The target is a DUF2188 domain-containing protein from Gammaproteobacteria, possibly a single domain of it.

Target sequence: MGFDQKGFLVFRVKQGNAGKWNVMEAGIEKPLASFDTQKDAIEYAHDLGSTKNGSKLEIFNERGVQIAEVDTTSSPRRE

Starting nanobody, numbered sequentially along the chain: QVQLQESGGGLVQSGGSLRLSCAASRNLLNIHVMGWYRQAPGNQRELVASIFHSGNTRYVDSVKGRFTISRDIAENTVYLQMNSLNPEDTAVYYCKGLFSEGDGIVQYWGKGTQVTVSS

Predicted structure:
């Protein structure tokens, strides 16, 4: 499940067992990168997703709850 | 809530320069990333440049060496200096910001500003 309905890549920022913040690609077991803080992981993941044609970033808190979904290359809603 | 307001767009001849501004209604110390995107008629919106919390910047290849993203934290404003403009840079330019809000993270977009480059 590395892609959504339109073939967008899905990246995730999740806390790992050692308290590190992992950048993950959906459907891939090995983290792409690990960071001491969620903020650094978000920066890395957003930068990475912005290089892709069609990507989303899902962000989780330390309790494993998804707290954000960010379209990194998609058009925003018209508002 | 955060509001983003772009300004500085307009008509310019090929080879010219423009500086776009994106004013935020909240301080920039709580950002994760601010960026400029553009959309030409018939195309999808594409990234142009980003500035991150760290101060690191990123540019797409088509604008490297011509465009510079920067910020003024005291004025809560992000800028895009666009030099050596050509007709292919014609687009509506949008400011986007990713901010911490309470226990969450929220993405905001500006309304856009038109940049037109004549040959």
């Amino acid at each position: 499940m590395g892609f959504d309905q339109k073939g967008f890549l899905v990246f995730r920022v999740k806390q790992g067992n050692a308290g590190k913040w992992n950048v993950m690609e959906a459907g891939i077991e090995k983290p792409l990168a690990s960071f001491d803080t969620q903020k650094d992981a978000i920066e890395y993941a957003h930068d990475l997703g912005s290089t892709k044609n069609g990507s989303k970033l899902e962000i989780f808190n330390e309790r494993g709850v998804q707290i954000a979904e960010v379209d990194t290359t998609s058009s925003p809603r018209r508002e | 809530q955060v509001q983003l307001q772009e300004s500085g767009g307009g008509l310019v001849q090929s080879g010219g320069s423009l500086r776009l501004s994106c004013a935020a209604s909240r301080n920039l110390l709580n950002i994760h990333v601010m960026g400029w995107y553009r959309q030409a008629p018939g195309n999808q919106r594409e990234l142009v440049a980003s500035i991150f919390h760290s101060g690191n910047t990123r540019y797409v290849d088509s604008v490297k060496g011509r465009f510079t993203i920067s910020r003024d934290i005291a004025e809560n404003t992000v800028y895009l200096q666009m030099n050596s403009l050509n007709p292919e840079d014609t687009a509506v330019y949008y400011c986007k910001g990713l901010f911490s809000e309470g226990d969450g993270i929220v993405q905001y977009w500006g309304k856009g500003t038109q940049v037109t480059v004549s040959s």

Every structure and every effect on binding described here was predicted by computer, and none was measured.

## Round 1: All three loops

The binder's leucine 29 was changed to phenylalanine, serine 54 to glycine, arginine 58 to proline and aspartate 103 to asparagine. In CDR2, Ser54 had hydrogen-bonded to target Glu43, and Arg58 had formed a salt bridge with target Asp47. Leu29 and Asp103 had only grazed target Lys39 and Ile67, respectively.

Predicted affinity fell far below that of the starting design, which remained the incumbent. No reliable complex emerged. Proline removes a charge and can distort a strand, making position 58 a suspect, though it was not tested alone.

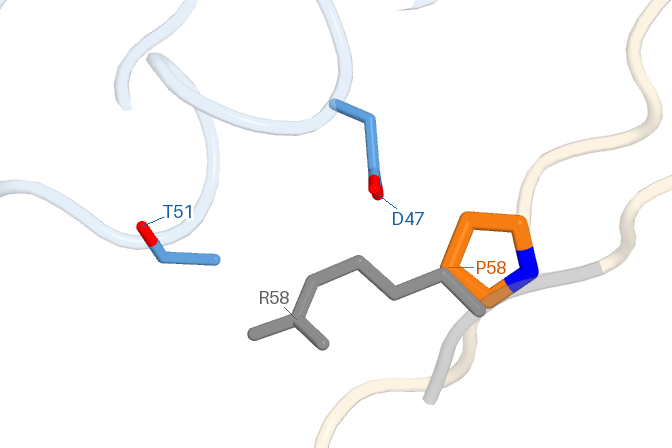
Arginine 58 to proline near target Asp47 and Thr51, with the old side chain gray, the new one orange and target residues blue. In every panel, a dashed line is a polar contact in that particular model; the discussion ignores those that don't recur across predictions.

## Round 2: Position 52

The only mutation was phenylalanine 52 to tyrosine, in CDR2. The ring had rested against Glu43, His46 and Asp47 on the target's helix.

According to the prediction, the binder became better at holding the target, and this variant became the incumbent. Tyr52 kept those contacts and added hydrogen bonds to target His46 and the backbone of target Asp47. The hydroxyl probably suited this polar surface, supplying bonds without sacrificing the ring's packing.

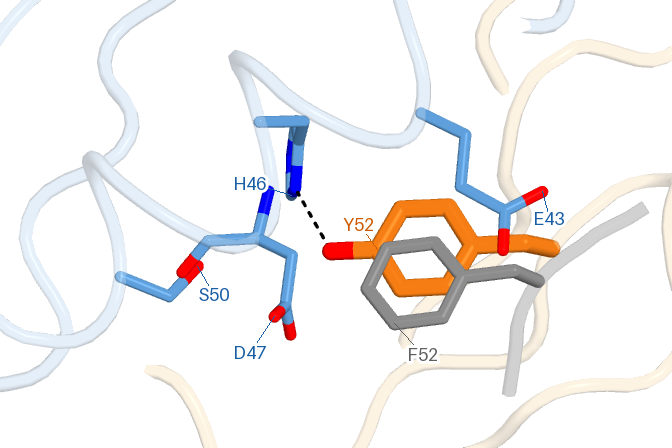
Phenylalanine 52 to tyrosine beside target Glu43, His46, Asp47 and Ser50.

## Round 3: Positions 29, 31, 56 and 104

Leucine 29 went to serine, isoleucine 31 to serine, asparagine 56 to arginine and glycine 104 to tyrosine. Leu29 had brushed target Lys39, to which the Ile31 backbone hydrogen-bonded. Asn56 had bonded to target Glu43, and Gly104 had skimmed target Ile67.

Grafting these onto the incumbent improved its predicted grip, and all four were carried forward. Both serines only grazed Lys39, while Arg56 formed salt bridges with target Glu43 and Asp47. Tyr104 lay against target Ile67, binder Ile105 gained a backbone-to-backbone hydrogen bond with that residue, and binder Lys96 bonded to target His46. Closer pairing of CDR3 with the target's strand may have helped, but the round isolated no single cause.

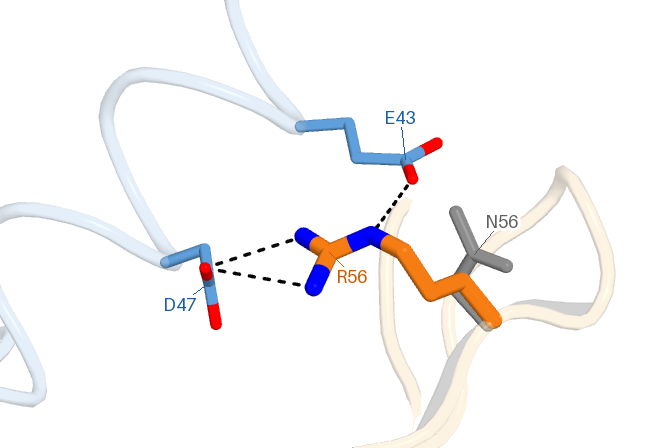
Asparagine 56 to arginine beside target Glu43 and Asp47.

## Round 4: Positions 29, 30, 54 and 96

This round took serine 29 to asparagine, asparagine 30 to glutamate, serine 54 to glycine and lysine 96 to tyrosine. Ser29 had grazed target Lys39, and Asn30 had no lasting contact. Ser54 had hydrogen-bonded to target Glu43, and Lys96 to target His46 and the backbone of target Asp71.

Variant and incumbent were predicted to bind about equally, so the incumbent stayed. Tyr96 bonded to and leaned on His46, while the other new residues made no steady contact. Binder His32 and Tyr52 lost some packing, but the framework gained bonds to target Asp71, Ser74 and Ser75, perhaps balancing the losses.

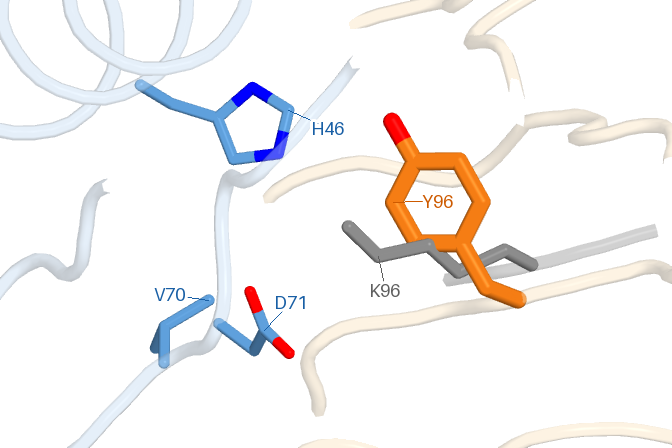
Lysine 96 to tyrosine near target His46, Val70 and Asp71.

## Round 5: Neighbors in CDR2

Tyrosine 52 became threonine, and histidine 53 became asparagine. Tyr52 had covered target Glu43, His46 and Asp47, bonding to the last two, and His53 had rested on target Lys39.

The modelled interface was much less stable, and the pair was dropped. Thr52 reached only Glu43, although Asn53 hydrogen-bonded to Lys39. The binder shifted, making new contacts elsewhere but losing the Ser54 bond to target Glu43 and the Arg56 bridge to target Asp47. Threonine was probably too small to replace the ring.

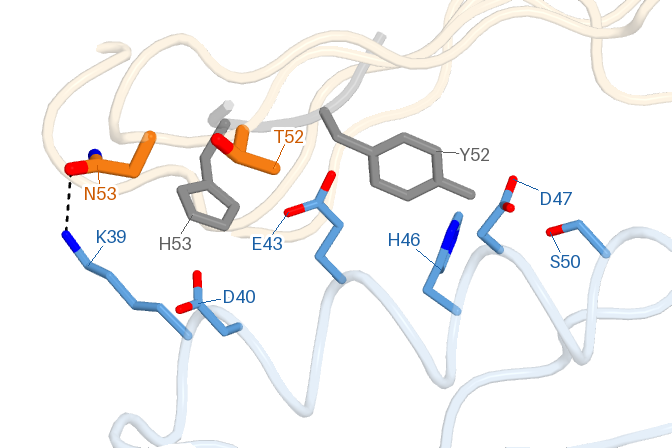
Tyrosine 52 to threonine and histidine 53 to asparagine, with target Lys39, Asp40, Glu43, His46, Asp47 and Ser50.

## Round 6: Two asparagines

Histidine 53 to asparagine was paired with arginine 58 to asparagine. His53 had touched target Lys39, and Arg58 had lain against target Asp47 in a salt bridge.

As a result, predicted affinity decreased, and neither was kept. Asn53 scarcely reached Lys39, and Asn58 offered Asp47 a neutral hydrogen bond. Weaker charge pairing, thinner packing or both could explain the decline, despite a new bond from binder Gln107 to the backbone of target Asp71.

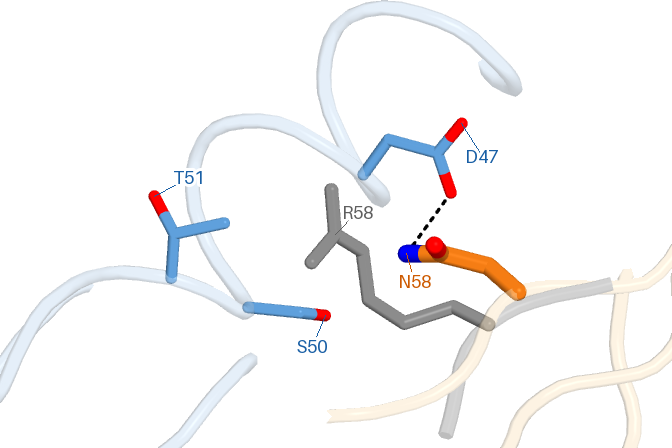
Arginine 58 to asparagine near target Asp47, Ser50 and Thr51.

## Round 7: Position 56 and CDR3

The mutations were arginine 56 to serine, lysine 96 to glycine, leucine 98 to glycine and tyrosine 104 to aspartate. Arg56 had bridged to target Glu43 and Asp47, and Lys96 had bonded to target His46 and Asp71. Leu98 and Tyr104 had covered target Val70 and Ile67, respectively.

Computed affinity dropped sharply against the incumbent, and the set was discarded. The model could not place the binder with confidence. Stripping side chains from both the helix and strand contacts probably removed too much, and the glycines may have loosened CDR3.

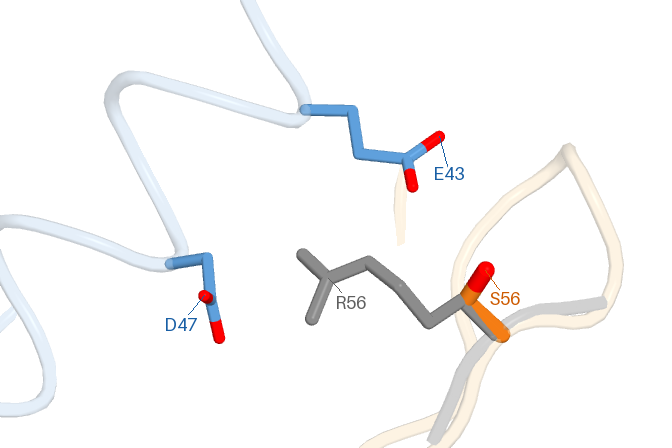
Arginine 56 to serine near target Glu43 and Asp47, with the variant laid onto the earlier design's pose.

## Round 8: Position 56

A single mutation returned arginine 56 to asparagine. The arginine had formed salt bridges with target Glu43 and Asp47.

The prediction made the binder about as good at holding the target as the incumbent, which remained. Asn56 hydrogen-bonded to Glu43, and binder Lys96 lost its bond to target His46. A neutral donor apparently sufficed here, suggesting that the round 3 gain came mainly from the other mutations.

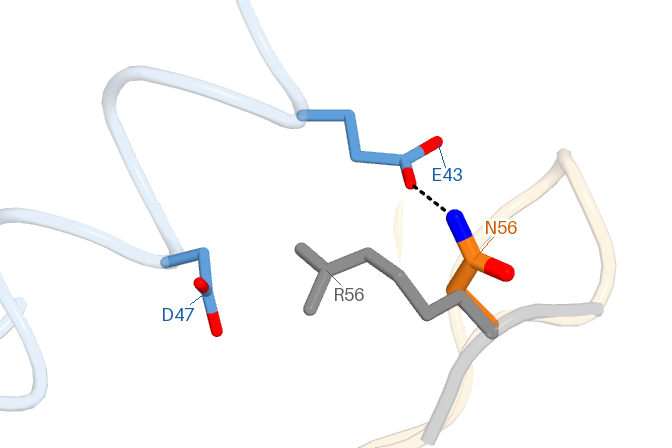
Arginine 56 to asparagine beside target Glu43 and Asp47.

## Round 9: Positions 57 and 100

Threonine 57 was changed to isoleucine in CDR2, and serine 100 to glutamate in CDR3. Neither had touched the target consistently.

Adding the pair strengthened the predicted grip, and the variant became the incumbent. Neither new residue made a steady contact, so the contacts did not explain the gain. An effect on loop shape or long-range charge was possible.

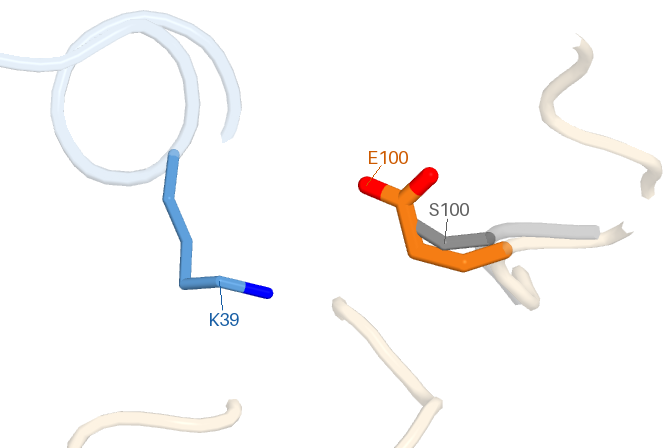
Serine 100 to glutamate, with target Lys39.

## Round 10: Positions 101 and 106

In CDR3, glutamate 101 went to aspartate and valine 106 to lysine. Both had lacked stable target contacts.

The variant was expected to bind much like the incumbent and was not adopted. The replacements also stayed clear of the target, which probably explained the tolerance.

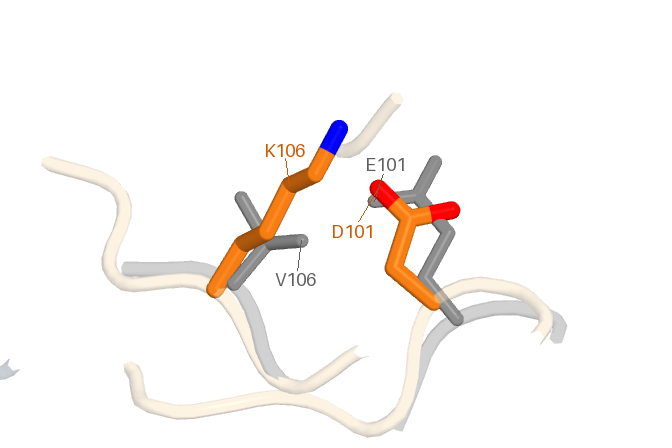
Glutamate 101 to aspartate and valine 106 to lysine, with no target residue close enough to draw.

## Round 11: Positions 32, 34, 56 and 104

Histidine 32 became phenylalanine, methionine 34 became valine, arginine 56 became asparagine and tyrosine 104 became serine. His32 had rested on target Lys39 and Ile42, while Met34 had no steady partner. Arg56 had bridged to target Asp47, and Tyr104 had covered target Ile67.

The predicted interface was less stable, so the incumbent stood. Phe32 kept the histidine's contacts, Val34 made none, and Asn56 bonded to target Glu43. Ser104 left Ile67, and the binder lost both the Ile105 backbone bond to that residue and the Lys96 bond to target His46. Since Asn56 had been tolerated alone, weaker strand pairing was a likelier cause.

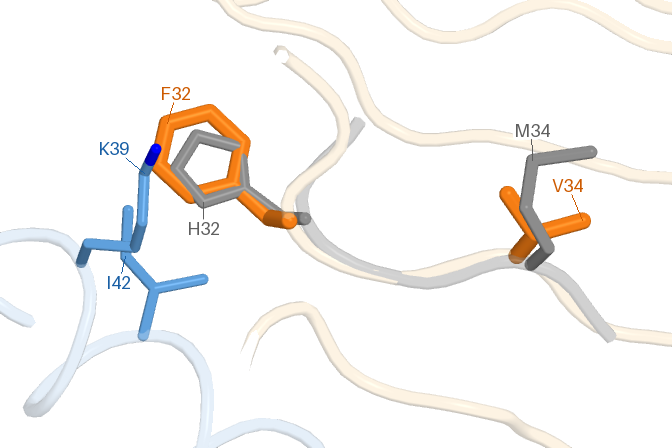
Histidine 32 to phenylalanine and methionine 34 to valine, with target Lys39 and Ile42.

## Round 12: Positions 106 and 107

Valine 106 to lysine came with glutamine 107 to aspartate. Val106 had no regular contact, and Gln107 had brushed target Val70 and Asp71.

With these mutations, predicted affinity held, and the incumbent was retained. Lys106 found no partner, and Asp107 remained at the fringe, probably too peripheral to matter. The bond from binder Lys96 to target His46 disappeared without evident cost.

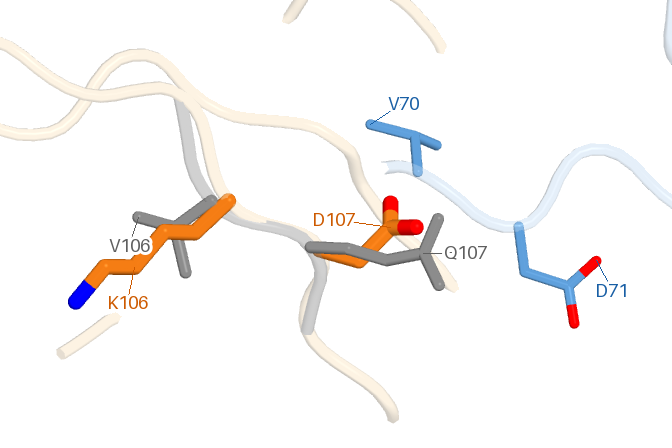
Glutamine 107 to aspartate and valine 106 to lysine, with target Val70 and Asp71.

## Round 13: Position 106

Valine 106 to lysine was tried alone, at a site with no persistent target contact.

Computed affinity stayed near the incumbent's, and the mutation was not kept. Lys106 again engaged nothing, although framework Leu47 lost its packing against target Ser74. This side chain seemed to contribute little to the interface.

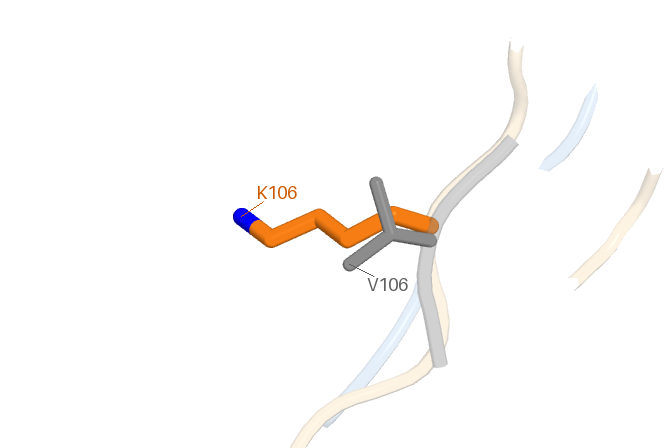
Valine 106 to lysine, with no target residue near enough to show.

## Round 14: Two tyrosines

Tyrosine 52 went to glutamate, and tyrosine 104 to asparagine. The first had spanned target Glu43, His46 and Asp47, and the second had lain against target Ile67.

By the prediction, the binder became far worse at holding the target, and both were rejected. No dependable binding arrangement was found. Both rings were gone, and Glu52 would presumably have been repelled by the helix's acidic residues.

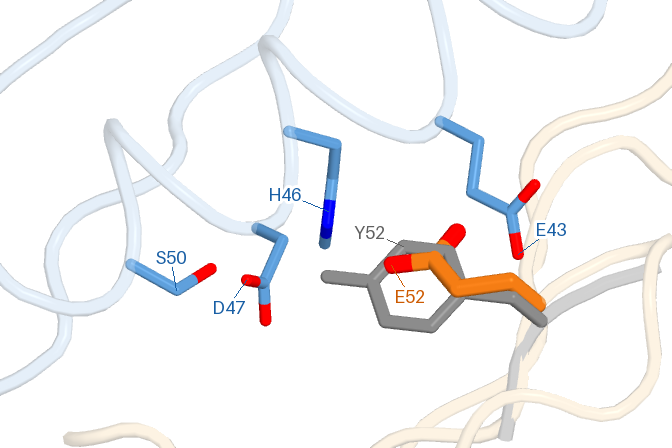
Tyrosine 52 to glutamate near target Glu43, His46, Asp47 and Ser50.

## Round 15: Positions 30, 32, 52 and 107

Asparagine 30 became aspartate, histidine 32 became tyrosine, tyrosine 52 became phenylalanine and glutamine 107 became glutamate. Asn30 had no steady contact, His32 had touched target Lys39 and Ile42, and Gln107 had grazed target Val70 and Asp71. Tyr52 had rested on the target's helix, bonding to His46 and Asp47.

Grafting in this set loosened the predicted grip, and the incumbent stayed. The replacements kept the same neighbors, but Phe52 lacked the tyrosine's hydrogen bonds. This reversal of round 2 was the likeliest cause, though the others may have contributed.

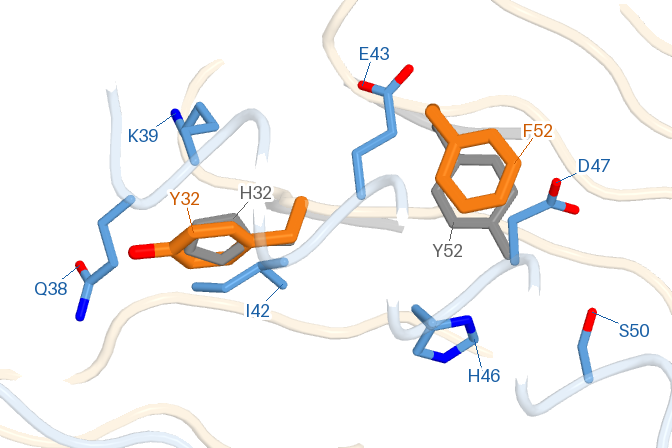
Tyrosine 52 to phenylalanine and histidine 32 to tyrosine, with target Gln38, Lys39, Ile42, Glu43, His46, Asp47 and Ser50.

## Round 16: Positions 32 and 104

Histidine 32 was changed to valine, and tyrosine 104 to threonine. His32 had leaned on target Lys39 and Ile42, and Tyr104 on target Ile67.

The variant was predicted to bind more weakly than the incumbent and was set aside. Val32 kept its neighbors, Thr104 bonded to the Ile67 backbone, and binder Ser29 and His53 gained bonds to the helix. However, binder Ile105 lost both its packing and its backbone bond with Ile67. As in round 11, this suggested that the ring at 104 supported strand pairing.

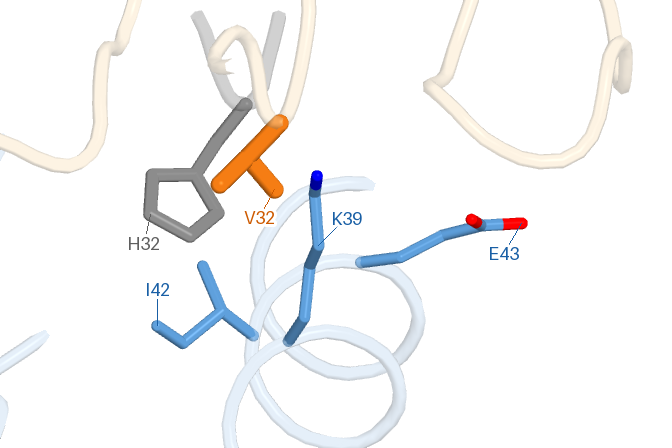
Histidine 32 to valine beside target Lys39, Ile42 and Glu43.

## Round 17: Positions 52 and 58

Tyrosine 52 to lysine was combined with arginine 58 to histidine. Tyr52 had covered target Glu43, His46 and Asp47, while Arg58 had bridged to Asp47 and touched target Thr51.

The modelled interface was far less stable, and neither was carried forward. Lys52 touched Glu43 and formed a salt bridge with Asp47 but left His46, as did binder Lys96. His58 contacted only target Ser50. Moving the positive charge to position 52 apparently could not replace the ring and the arginine together.

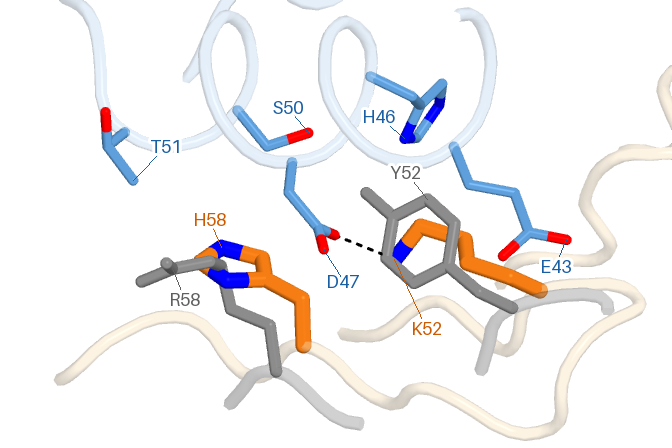
Tyrosine 52 to lysine and arginine 58 to histidine, with target Glu43, His46, Asp47, Ser50 and Thr51.

## Round 18: Positions 33, 58, 96 and 107

Valine 33 went to histidine, arginine 58 to histidine, lysine 96 to methionine and glutamine 107 to isoleucine. Val33 had rested against target His46, to which Lys96 hydrogen-bonded. Arg58 had engaged target Asp47 and Thr51, and Gln107 had skimmed target Val70 and Asp71.

Predicted affinity decreased steeply, and the incumbent remained. The model settled on no credible complex. Crowding near His46 and loss of the Asp47 salt bridge were both plausible causes.

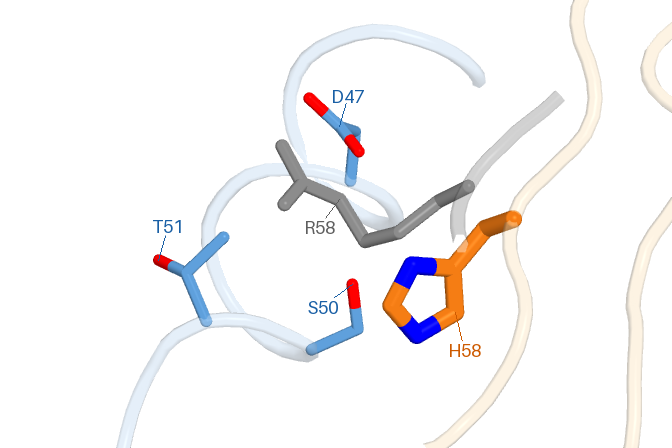
Arginine 58 to histidine near target Asp47, Ser50 and Thr51.

## The final design

The best design came from round 9, with a confidently modelled interface and predicted binding far better than the start's. It carried Ser29, Ser31, Tyr52, Arg56, Ile57, Glu100 and Tyr104.

Final sequence: QVQLQESGGGLVQSGGSLRLSCAASRNLSNSHVMGWYRQAPGNQRELVASIYHSGRIRYVDSVKGRFTISRDIAENTVYLQMNSLNPEDTAVYYCKGLFEEGDYIVQYWGKGTQVTVSS

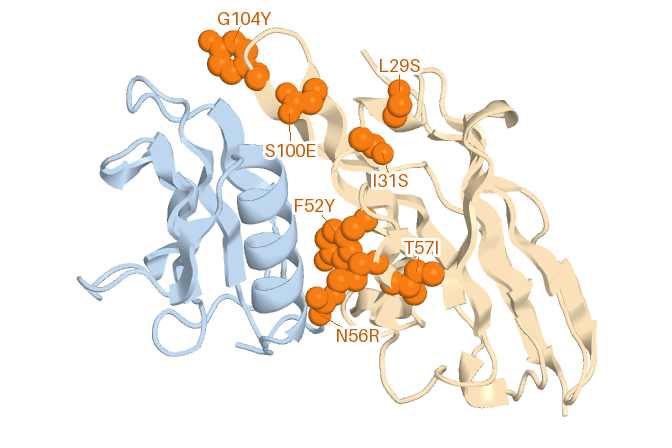
The final complex, with the target pale blue, the binder pale orange and side chains that differ from the start as orange spheres.

## What the target wants

On the target's helix, the predictions favored tyrosine at binder position 52, with its ring across Glu43, His46 and Asp47 and its hydroxyl available for bonding. This was the only gain traced to one mutation. They also favored arginine at 58, against target Asp47: every variant replacing it fared worse, though all carried other mutations. Position 56 accepted either arginine or asparagine. Binder His32, Val33 and His53 completed the helix contact, and were replaced only in combinations that fared worse.

On the target's strands, the predictions favored hydrophobic cover, with binder Leu98 on Val70, Tyr104 on Ile67, and Ile105 against Ile59, Ile67 and Ala68 while pairing with the Ile67 backbone. Binder Ile57 and Glu100 helped as a pair for unexplained reasons, and positions 101, 106 and 107 tolerated the charged residues tried in rounds 10, 12 and 13. The changes to avoid, judging mostly from combined mutations, were small or charged residues at 52, loss of Arg58, and small polar residues at 104.